# Designing a minibinder against precorrin-2 dehydrogenase

This site on precorrin-2 dehydrogenase poses a mixed chemical problem. An exposed phenylalanine lies among acidic side chains and a pair of lysines, so a binder meets an oily ring right beside charged groups that are costly to strip of water. All structures here are computed, and every effect on binding is a judgment drawn from a model's assessment of the interface, not a measurement.

Target sequence: MYPVMLNLEDKKILIVGGGRIAKRKVNGLQDEGAFITVMAPEIDAEIKAKDVECIQHPFTKQDISHYDIVFIATNDEGVNKQVMECVHDNQLVNDCSNKRNSNFFNVASFKYDDMRIMISSDGASPEKSKALKHKIKALLK

Starting binder, 92 residues: GIKPKKRFVTLPPYESGEERIPPSWARIDKEDNLHVLIDDAQNMSDEEFLKLARLRIREAAKEMGLEGYEFEIISTKDSGSYRTAKARPKKR

Backbone model:
Amino acid sequence: MYPVMLNLEDKKILIVGGGRIAKRKVNGLQDEGAFITVMAPEIDAEIKAKDVECIQHPFTKQDISHYDIVFIATNDEGVNKQVMECVHDNQLVNDCSNKRNSNFFNVASFKYDDMRIMISSDGASPEKSKALKHKIKALLK
Amino acid sequence: GIKPKKRFVTLPPYESGEERIPPSWARIDKEDNLHVLIDDAQNMSDEEFLKLARLRIREAAKEMGLEGYEFEIISTKDSGSYRTAKARPKKR
Repeated sequence: MYPVMLNLEDKKILIVGGGRIAKRKVNGLQDEGAFITVMAPEIDAEIKAKDVECIQHPFTKQDISHYDIVFIATNDEGVNKQVMECVHDNQLVNDCSNKRNSNFFNVASFKYDDMRIMISSDGASPEKSKALKHKIKALLK
Repeated sequence: GIKPKKRFVTLPPYESGEERIPPSWARIDKEDNLHVLIDDAQNMSDEEFLKLARLRIREAAKEMGLEGYEFEIISTKDSGSYRTAKARPKKR
């Protein structure tokens, strides 16, 4: 694993899914200057209220090569598999339900003044990463 | 600063004479600059892109309630399958 910061300004992002997982991704991505499309048969009202494109339609086989980043944010294995069949090797893909399909991951992070602190166990222990985040935040106050 | 009715719009494709106007998006950033994305930009010349960007900026400004401003393009980016322009507001 190699830690990086991504500049998302003017990047095209596809989020497949319209529920809680998709909402968490939209909330984390907002204000980073990306063009975000959410696609799902049903899309949470909070997502619809954001500055994102909403396509209220089930994902079906299609050309998604124009997106720089694809988030698979459903609990439906069938949908997830269909999306993975459309993804190209040059795209960044995060499958929220299957890490084996993902080539990039979010890490625990927080802002301190004009800096960003990131904490990762390379997926070994999300609990330890969260606990260390809280401990560091307390020490920096 | 500017007071848009909307800070994000999608602009569907349409035909204009013999030319297809590709799908586009526009957003206002926190510094009041307008960003426009022109999709389907493969093989588009710089001249073709700038012409479309200016058209779509004007259309976006209208939908955003910003007809009182002109937007001057200050930077562009070619991302291959799409291209973007950033424009700052100037009061008419």

The binder presents a face made mostly of strands. Its Trp25, Arg27 and Leu37 surround target Phe35, while its Phe8 lies along target Asp51, Val52 and Glu53. Each step mutates the best design so far and is compared with it.

## Step 1: Leu37His

Binder Leu37, on strand 5, rests against target Lys12 and Phe35. Histidine here is predicted to leave binding about the same. It keeps both contacts, although binder Asp39 and Tyr82 lose theirs with Lys12. The position seems to tolerate some polarity, but leucine stays.

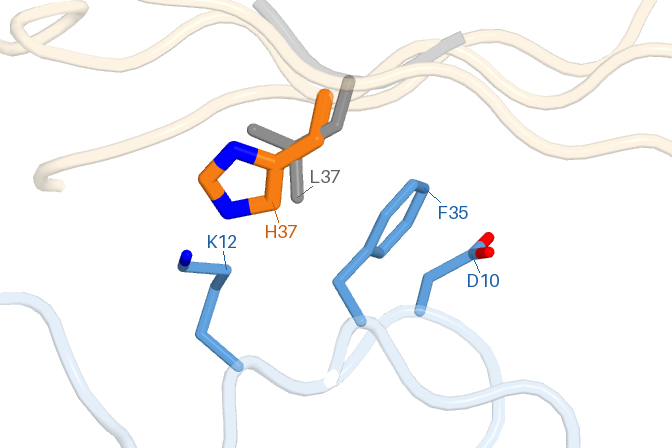
Leu37His, with the old side chain gray, the new one orange, and target Asp10, Lys12 and Phe35 blue. The close-ups each come from a single predicted structure, whose polar contacts are dashed; the text goes by what most predictions agree on, which may be fewer bonds.

## Step 2: Leu37Asp

The same leucine, beside target Lys12 and Phe35, now becomes aspartate. This is expected to reduce affinity, and the model finds no reliable bound arrangement. A short carboxylate probably covers the ring poorly and is unwelcome on an acidic surface, despite the nearby lysine.

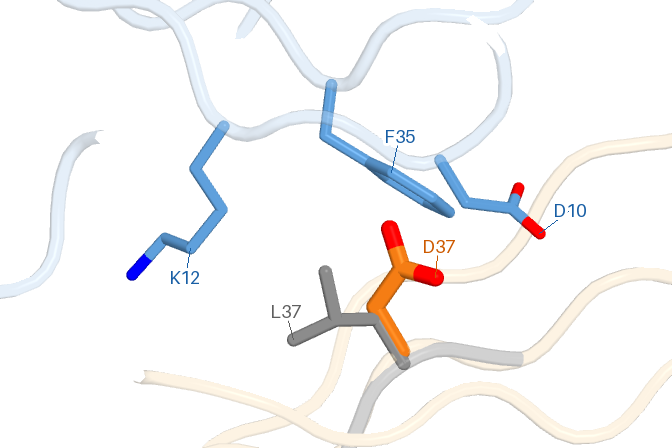
Leu37Asp overlaid on the earlier pose, with target Asp10, Lys12 and Phe35.

## Step 3: Asp40Lys

Binder Asp40 sits in a loop with no lasting target contact. Reversing its charge is expected to make little difference to affinity. Lysine finds no steady partner either, which may explain why, and is not kept.

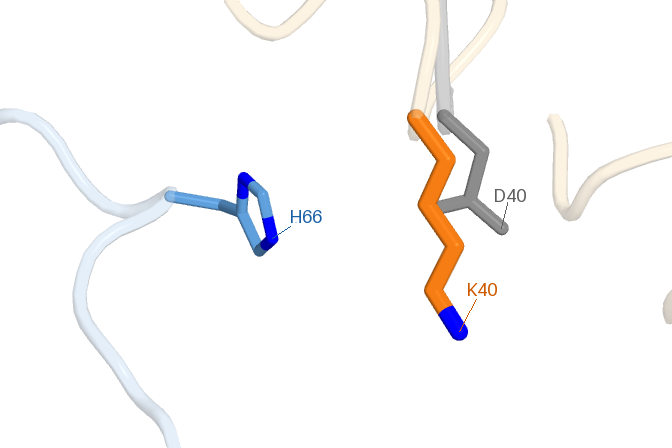
Asp40Lys, shown with target His66.

## Step 4: Phe8Tyr/Lys30Asp

Binder Phe8, on strand 1, lies against target Asp51, Val52 and Glu53, while loop residue Lys30 grazes target Asp31. Together the mutations are predicted to impair binding. The new contacts are uncertain; burying a hydroxyl or bringing two acids together could each carry a cost.

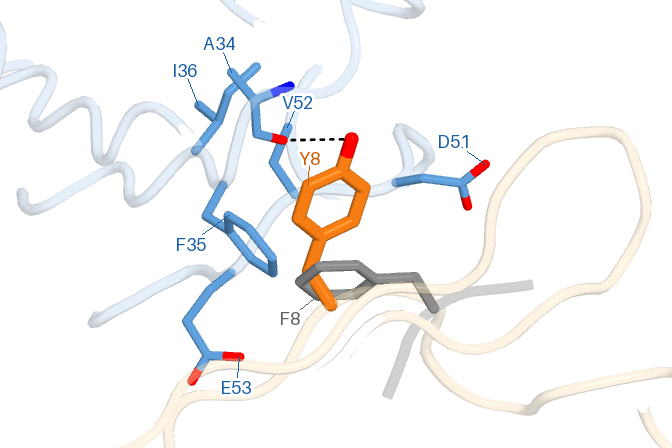
Phe8Tyr near target Phe35, Asp51, Val52 and Glu53.

## Step 5: Phe8Leu/Leu37Tyr/Tyr82Leu

Binder Phe8 covers target Asp51 through Glu53, and Leu37 meets target Lys12 and Phe35. Loop residue Tyr82 leans on target Lys12 and hydrogen-bonds to target Asp68 and the Asp10 backbone. Changing all three is expected to hurt, and no dependable complex emerges. Leucine cannot supply tyrosine's hydrogen bonds, but any of the mutations could be responsible.

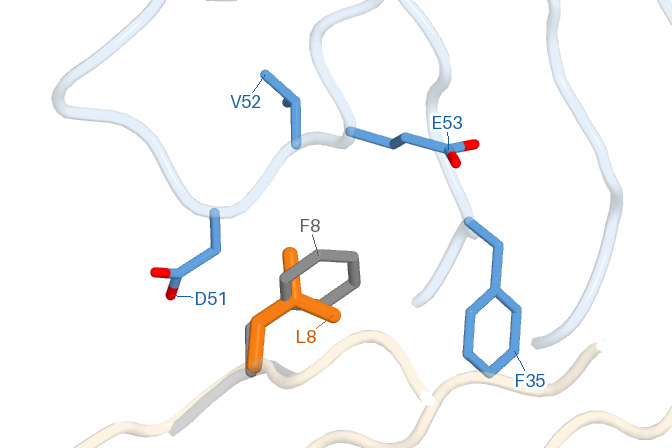
Phe8Leu overlaid on the earlier pose, with target Phe35, Asp51, Val52 and Glu53.

## Step 6: Arg27Phe/Asp40Glu/Tyr82Leu

Binder Arg27, on strand 4, forms a salt bridge with target Asp10, hydrogen-bonds to the backbone of target Gly33 and touches target Phe35. It changes along with partnerless Asp40 and with Tyr82, the partner of target Asp68. The combination is predicted to impair binding, leaving the binder's placement unclear. Replacing two hydrogen-bond donors with hydrocarbon is a plausible cause.

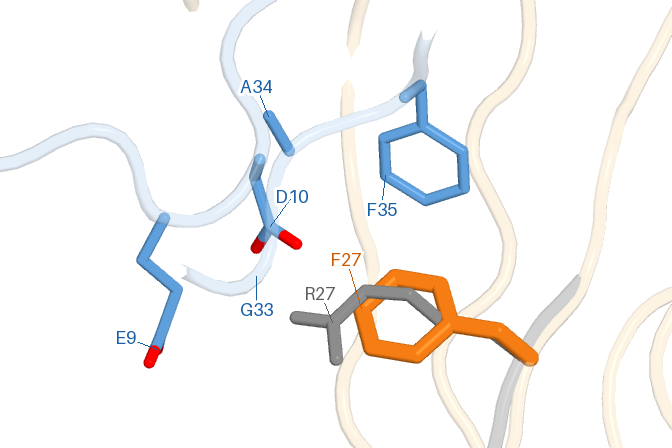
Arg27Phe overlaid on the earlier pose, with target Glu9, Asp10, Gly33 and Phe35.

## Step 7: Trp25Tyr

Binder Trp25, on strand 4, spans target Phe35 and Glu53. Tyrosine is expected to enhance affinity greatly, giving a new best design so far. It preserves both contacts and adds a hydrogen bond to Glu53, while binder His35 settles against target Asp10. The smaller ring may fit better, with the hydroxyl a possible bonus.

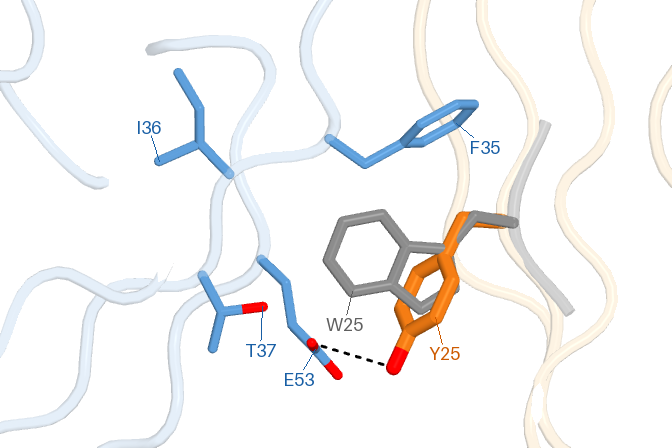
Trp25Tyr beside target Phe35 and Glu53.

## Step 8: Tyr25Arg/His35Ala

The binder's new Tyr25 meets target Phe35 and Glu53. Its His35, on strand 5, touches target Glu9 and hydrogen-bonds to target Asp10. Replacing both is expected to hurt badly. Arg25 gains a salt bridge to Glu53 but approaches the positive target Lys12, and Ala35 reaches neither Glu9 nor Asp10. Either drawback might outweigh that bridge and others gained elsewhere.

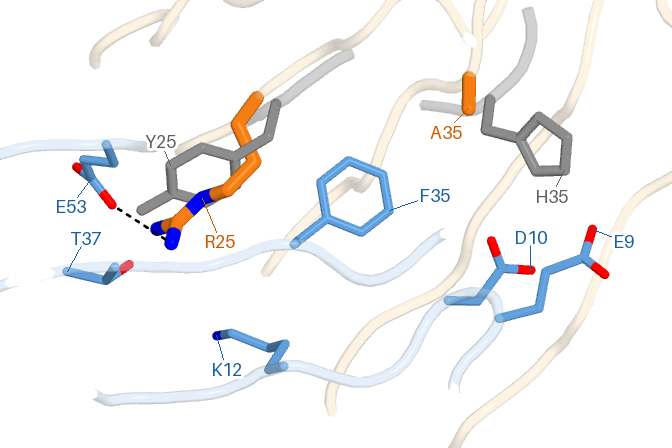
Tyr25Arg/His35Ala with target Glu9, Asp10, Lys12, Phe35 and Glu53.

## Step 9: His35Arg/Ile74Leu

Binder His35 faces target Glu9 and Asp10, whereas Ile74, on strand 6, has no regular partner. This pair of mutations is predicted to improve binding, and both are carried forward. Arg35 forms salt bridges with both acids, and binder Arg27 gains one with Glu9. Leu74 makes no steady contact, so arginine's reach and charge are the likelier explanation, though it is not tested alone.

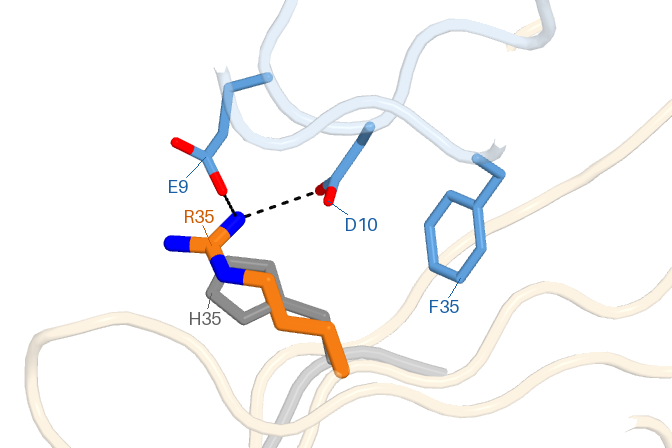
His35Arg with target Glu9, Asp10 and Phe35.

## Step 10: Arg35Tyr/Leu37Val/Tyr82Val

Binder Arg35 bridges target Glu9 and Asp10, Leu37 touches target Lys12 and Phe35, and Tyr82 bonds to target Asp68. Mutating them together is expected to reduce affinity sharply. No trustworthy pose results. Lost charge and the short reach of the valines may both contribute.

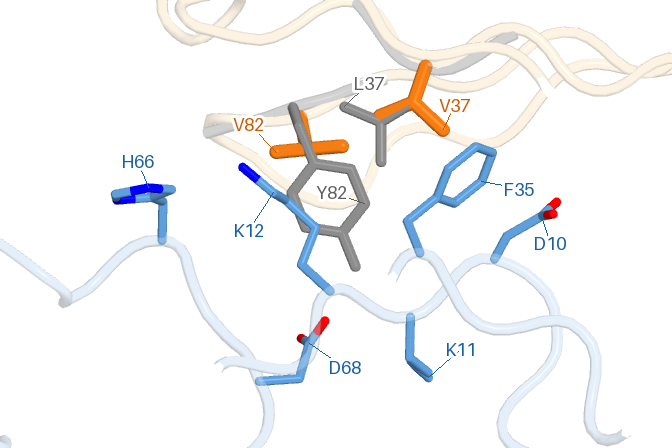
Leu37Val/Tyr82Val overlaid on the earlier pose, with target Lys12, Phe35 and Asp68.

## Step 11: Phe8Leu/Arg35Tyr/Asp39Glu

Binder loop residue Asp39 pairs with target Lys12. It changes alongside Phe8, over target Asp51 through Glu53, and Arg35, at target Glu9 and Asp10. The set is predicted to impair binding severely, with no clear docking geometry. Glutamate preserves the charge at position 39, so suspicion falls more on the other two mutations.

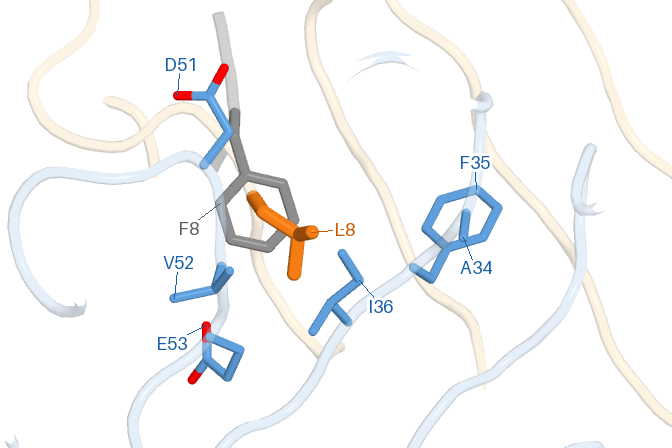
Phe8Leu near target Phe35, Asp51, Val52 and Glu53.

## Step 12: Tyr25Met/Val36Leu/Gln42Glu

Binder Tyr25 touches target Phe35 and hydrogen-bonds to target Glu53; neither Val36, on strand 5, nor loop residue Gln42 has a stable contact. These mutations are expected to help, and all three join the best design so far. Met25 lies against Phe35 and Glu53 without the hydrogen bond, Leu36 brushes Phe35, and Glu42 stays free. Target Asp10 gains a salt bridge from binder Arg27 but loses a hydrogen bond from binder Thr84. Flexible methionine may fit more snugly, but the contacts do not settle the cause.

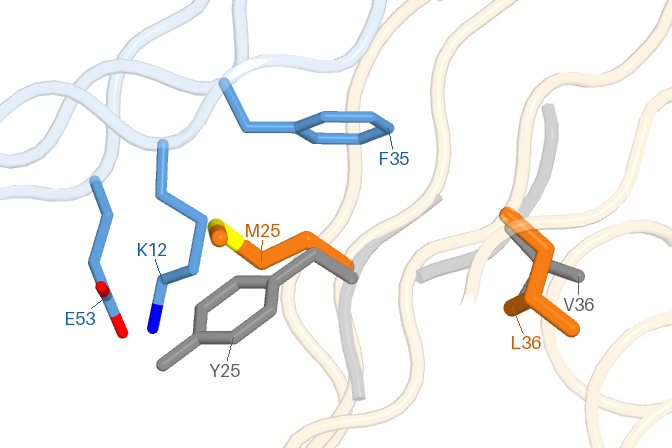
Tyr25Met/Val36Leu with target Lys12, Phe35 and Glu53.

## Step 13: Phe8Glu/Asp39Gln

Binder Phe8 rests on target Asp51, Val52 and Glu53, and Asp39 pairs with target Lys12. The double mutation is expected to hurt considerably. The model cannot place the binder with confidence. Glutamate would probably be repelled by the two target acids, and neutral glutamine cannot form a salt bridge.

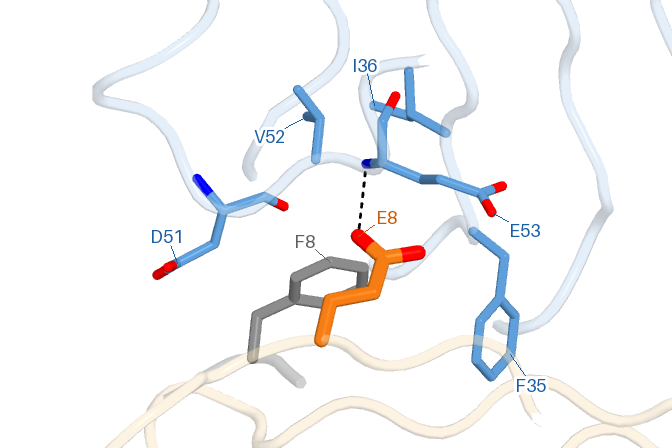
Phe8Glu near target Asp51, Val52 and Glu53.

## Step 14: Thr84Tyr

Binder Thr84, on strand 7, sits against target Asp10. Tyrosine in its place is predicted to impair binding greatly. Yet it hydrogen-bonds to Asp10 and also reaches target Phe35, so the contacts do not explain the result. Its bulk may strain the surrounding fit.

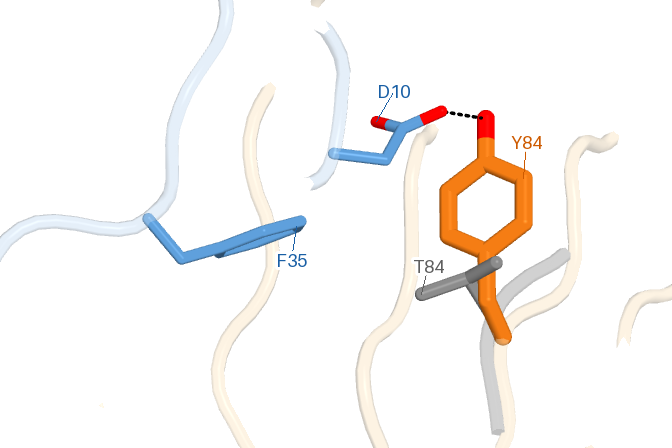
Thr84Tyr beside target Asp10 and Phe35.

## Step 15: Phe8Arg/Tyr82Thr

Two binder rings are replaced: Phe8, over target Asp51 through Glu53, and Tyr82, against target Lys12 and Asp68. This is expected to reduce affinity substantially, and the bound geometry is uncertain. A positive charge near the acids apparently cannot compensate for removing both aromatic surfaces.

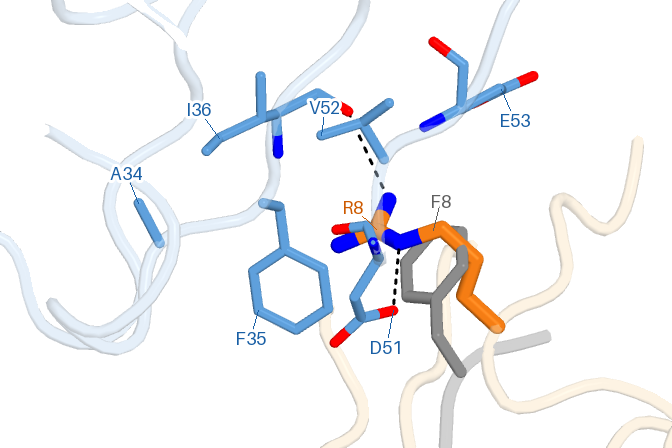
Phe8Arg near target Phe35, Asp51, Val52 and Glu53.

## Step 16: Arg35Leu

Binder Arg35, salt-bridged to target Glu9 and Asp10, now changes alone. Leucine is expected to hurt severely. It only skims target Gly33 and Phe35, and binder Arg27 loses its hold on target Asp10 and Gly33. Although binder Lys86 picks up Glu9, the acidic pair seems to need a polar, preferably positive, partner at position 35.

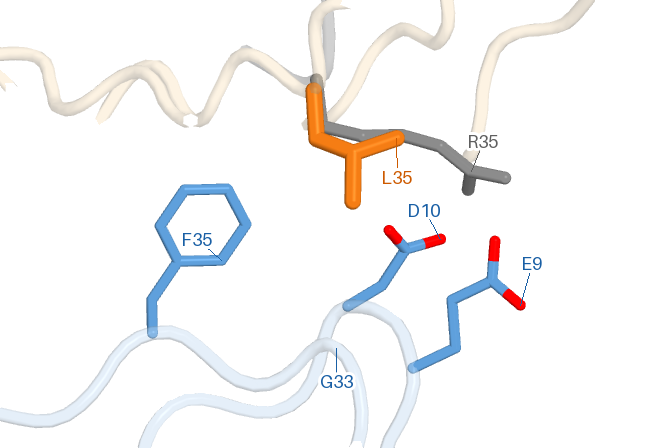
Arg35Leu with target Glu9, Asp10, Gly33 and Phe35.

## Step 17: Thr84Arg

Binder Thr84, touching target Asp10, becomes positively charged. The mutation is predicted to impair binding sharply. Arginine hydrogen-bonds to the Asp10 backbone without forming a salt bridge, and comes close to target Lys11. Repulsion may contribute, but step 14 suggests size as a shared problem.

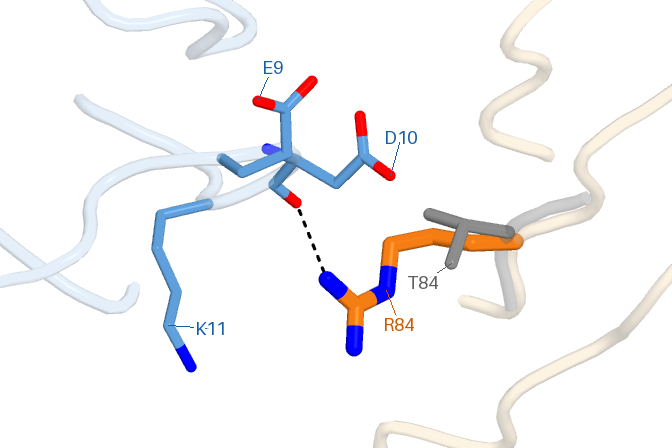
Thr84Arg with target Glu9, Asp10 and Lys11.

## Step 18: Met25Gln/Lys30Ser/Asp39Gln

Binder Met25 contacts target Phe35 and Glu53, Lys30 lightly meets target Asp31, and Asp39 pairs with target Lys12. The three mutations are expected to reduce affinity. Gln25 keeps both contacts and hydrogen-bonds to Glu53, Ser30 has no steady partner, and Gln39 trades the salt bridge for a hydrogen bond. The new bonds may not repay the lost charge pairing and nonpolar surface.

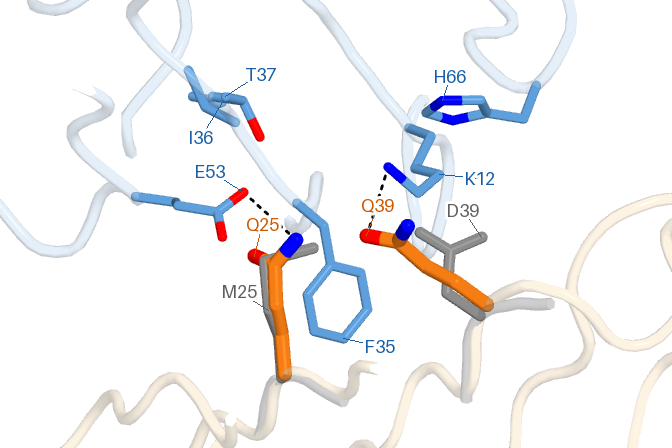
Met25Gln/Asp39Gln with target Lys12, Phe35 and Glu53.

## Step 19: Phe8Tyr/Met25His

Binder Phe8 covers target Asp51 through Glu53, and Met25 spans target Phe35 and Glu53. Changing both is predicted to impair binding. Tyr8 retains its contacts and adds Phe35, while His25 loses Glu53. That loss could matter, but Phe8Tyr also appears in step 4 and may share the blame.

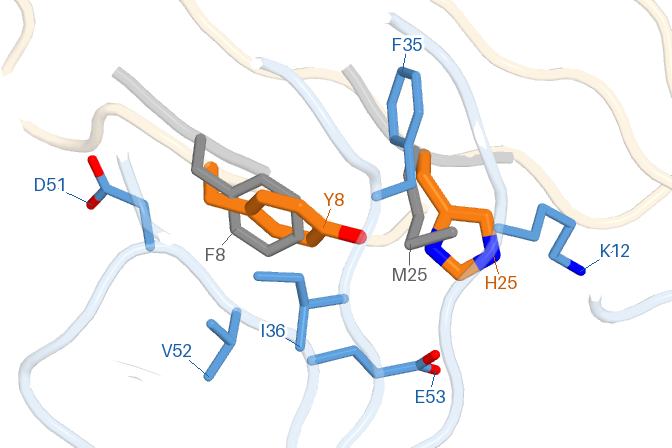
Phe8Tyr/Met25His with target Phe35, Asp51, Val52 and Glu53.

## The resulting design

The best design overall comes from step 12. It carries Trp25Met/His35Arg/Val36Leu/Gln42Glu/Ile74Leu and is predicted to bind far better than the start, with a confidently modelled interface.

Final sequence: GIKPKKRFVTLPPYESGEERIPPSMARIDKEDNLRLLIDDAENMSDEEFLKLARLRIREAAKEMGLEGYEFEILSTKDSGSYRTAKARPKKR

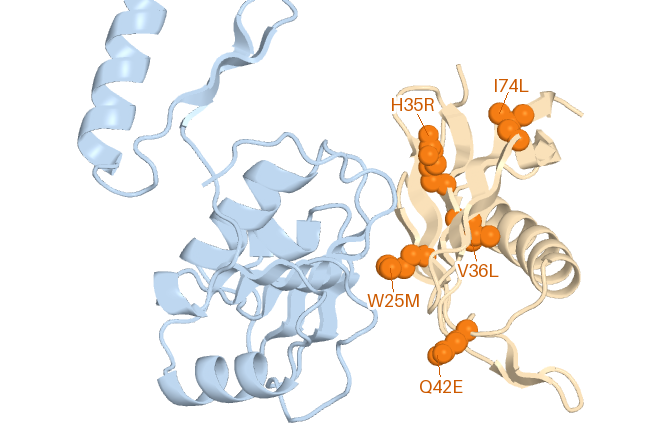
The final complex, with the target pale blue, the binder pale orange and side chains that differ from the start as orange spheres.

## What this target wants

The predictions favor positive charge at target Glu9 and Asp10, supplied by binder Arg35 and supported by Arg27. Around target Phe35 they favor uncharged packing: leucine or histidine at binder position 37, and at position 25 tyrosine over tryptophan, with methionine best in the company of Leu36 and Glu42. A hydrogen bond from position 25 appears optional.

They also favor keeping binder Phe8 over target Asp51 through Glu53, Tyr82 at target Asp68, and Asp39 at target Lys12. That evidence is less direct, since these residues, like Arg27, change only in combinations.

The clearest things to avoid in the binder, by these predictions, are aspartate at position 37, leucine at 35, and a bulky replacement for Thr84, even one that adds a hydrogen bond.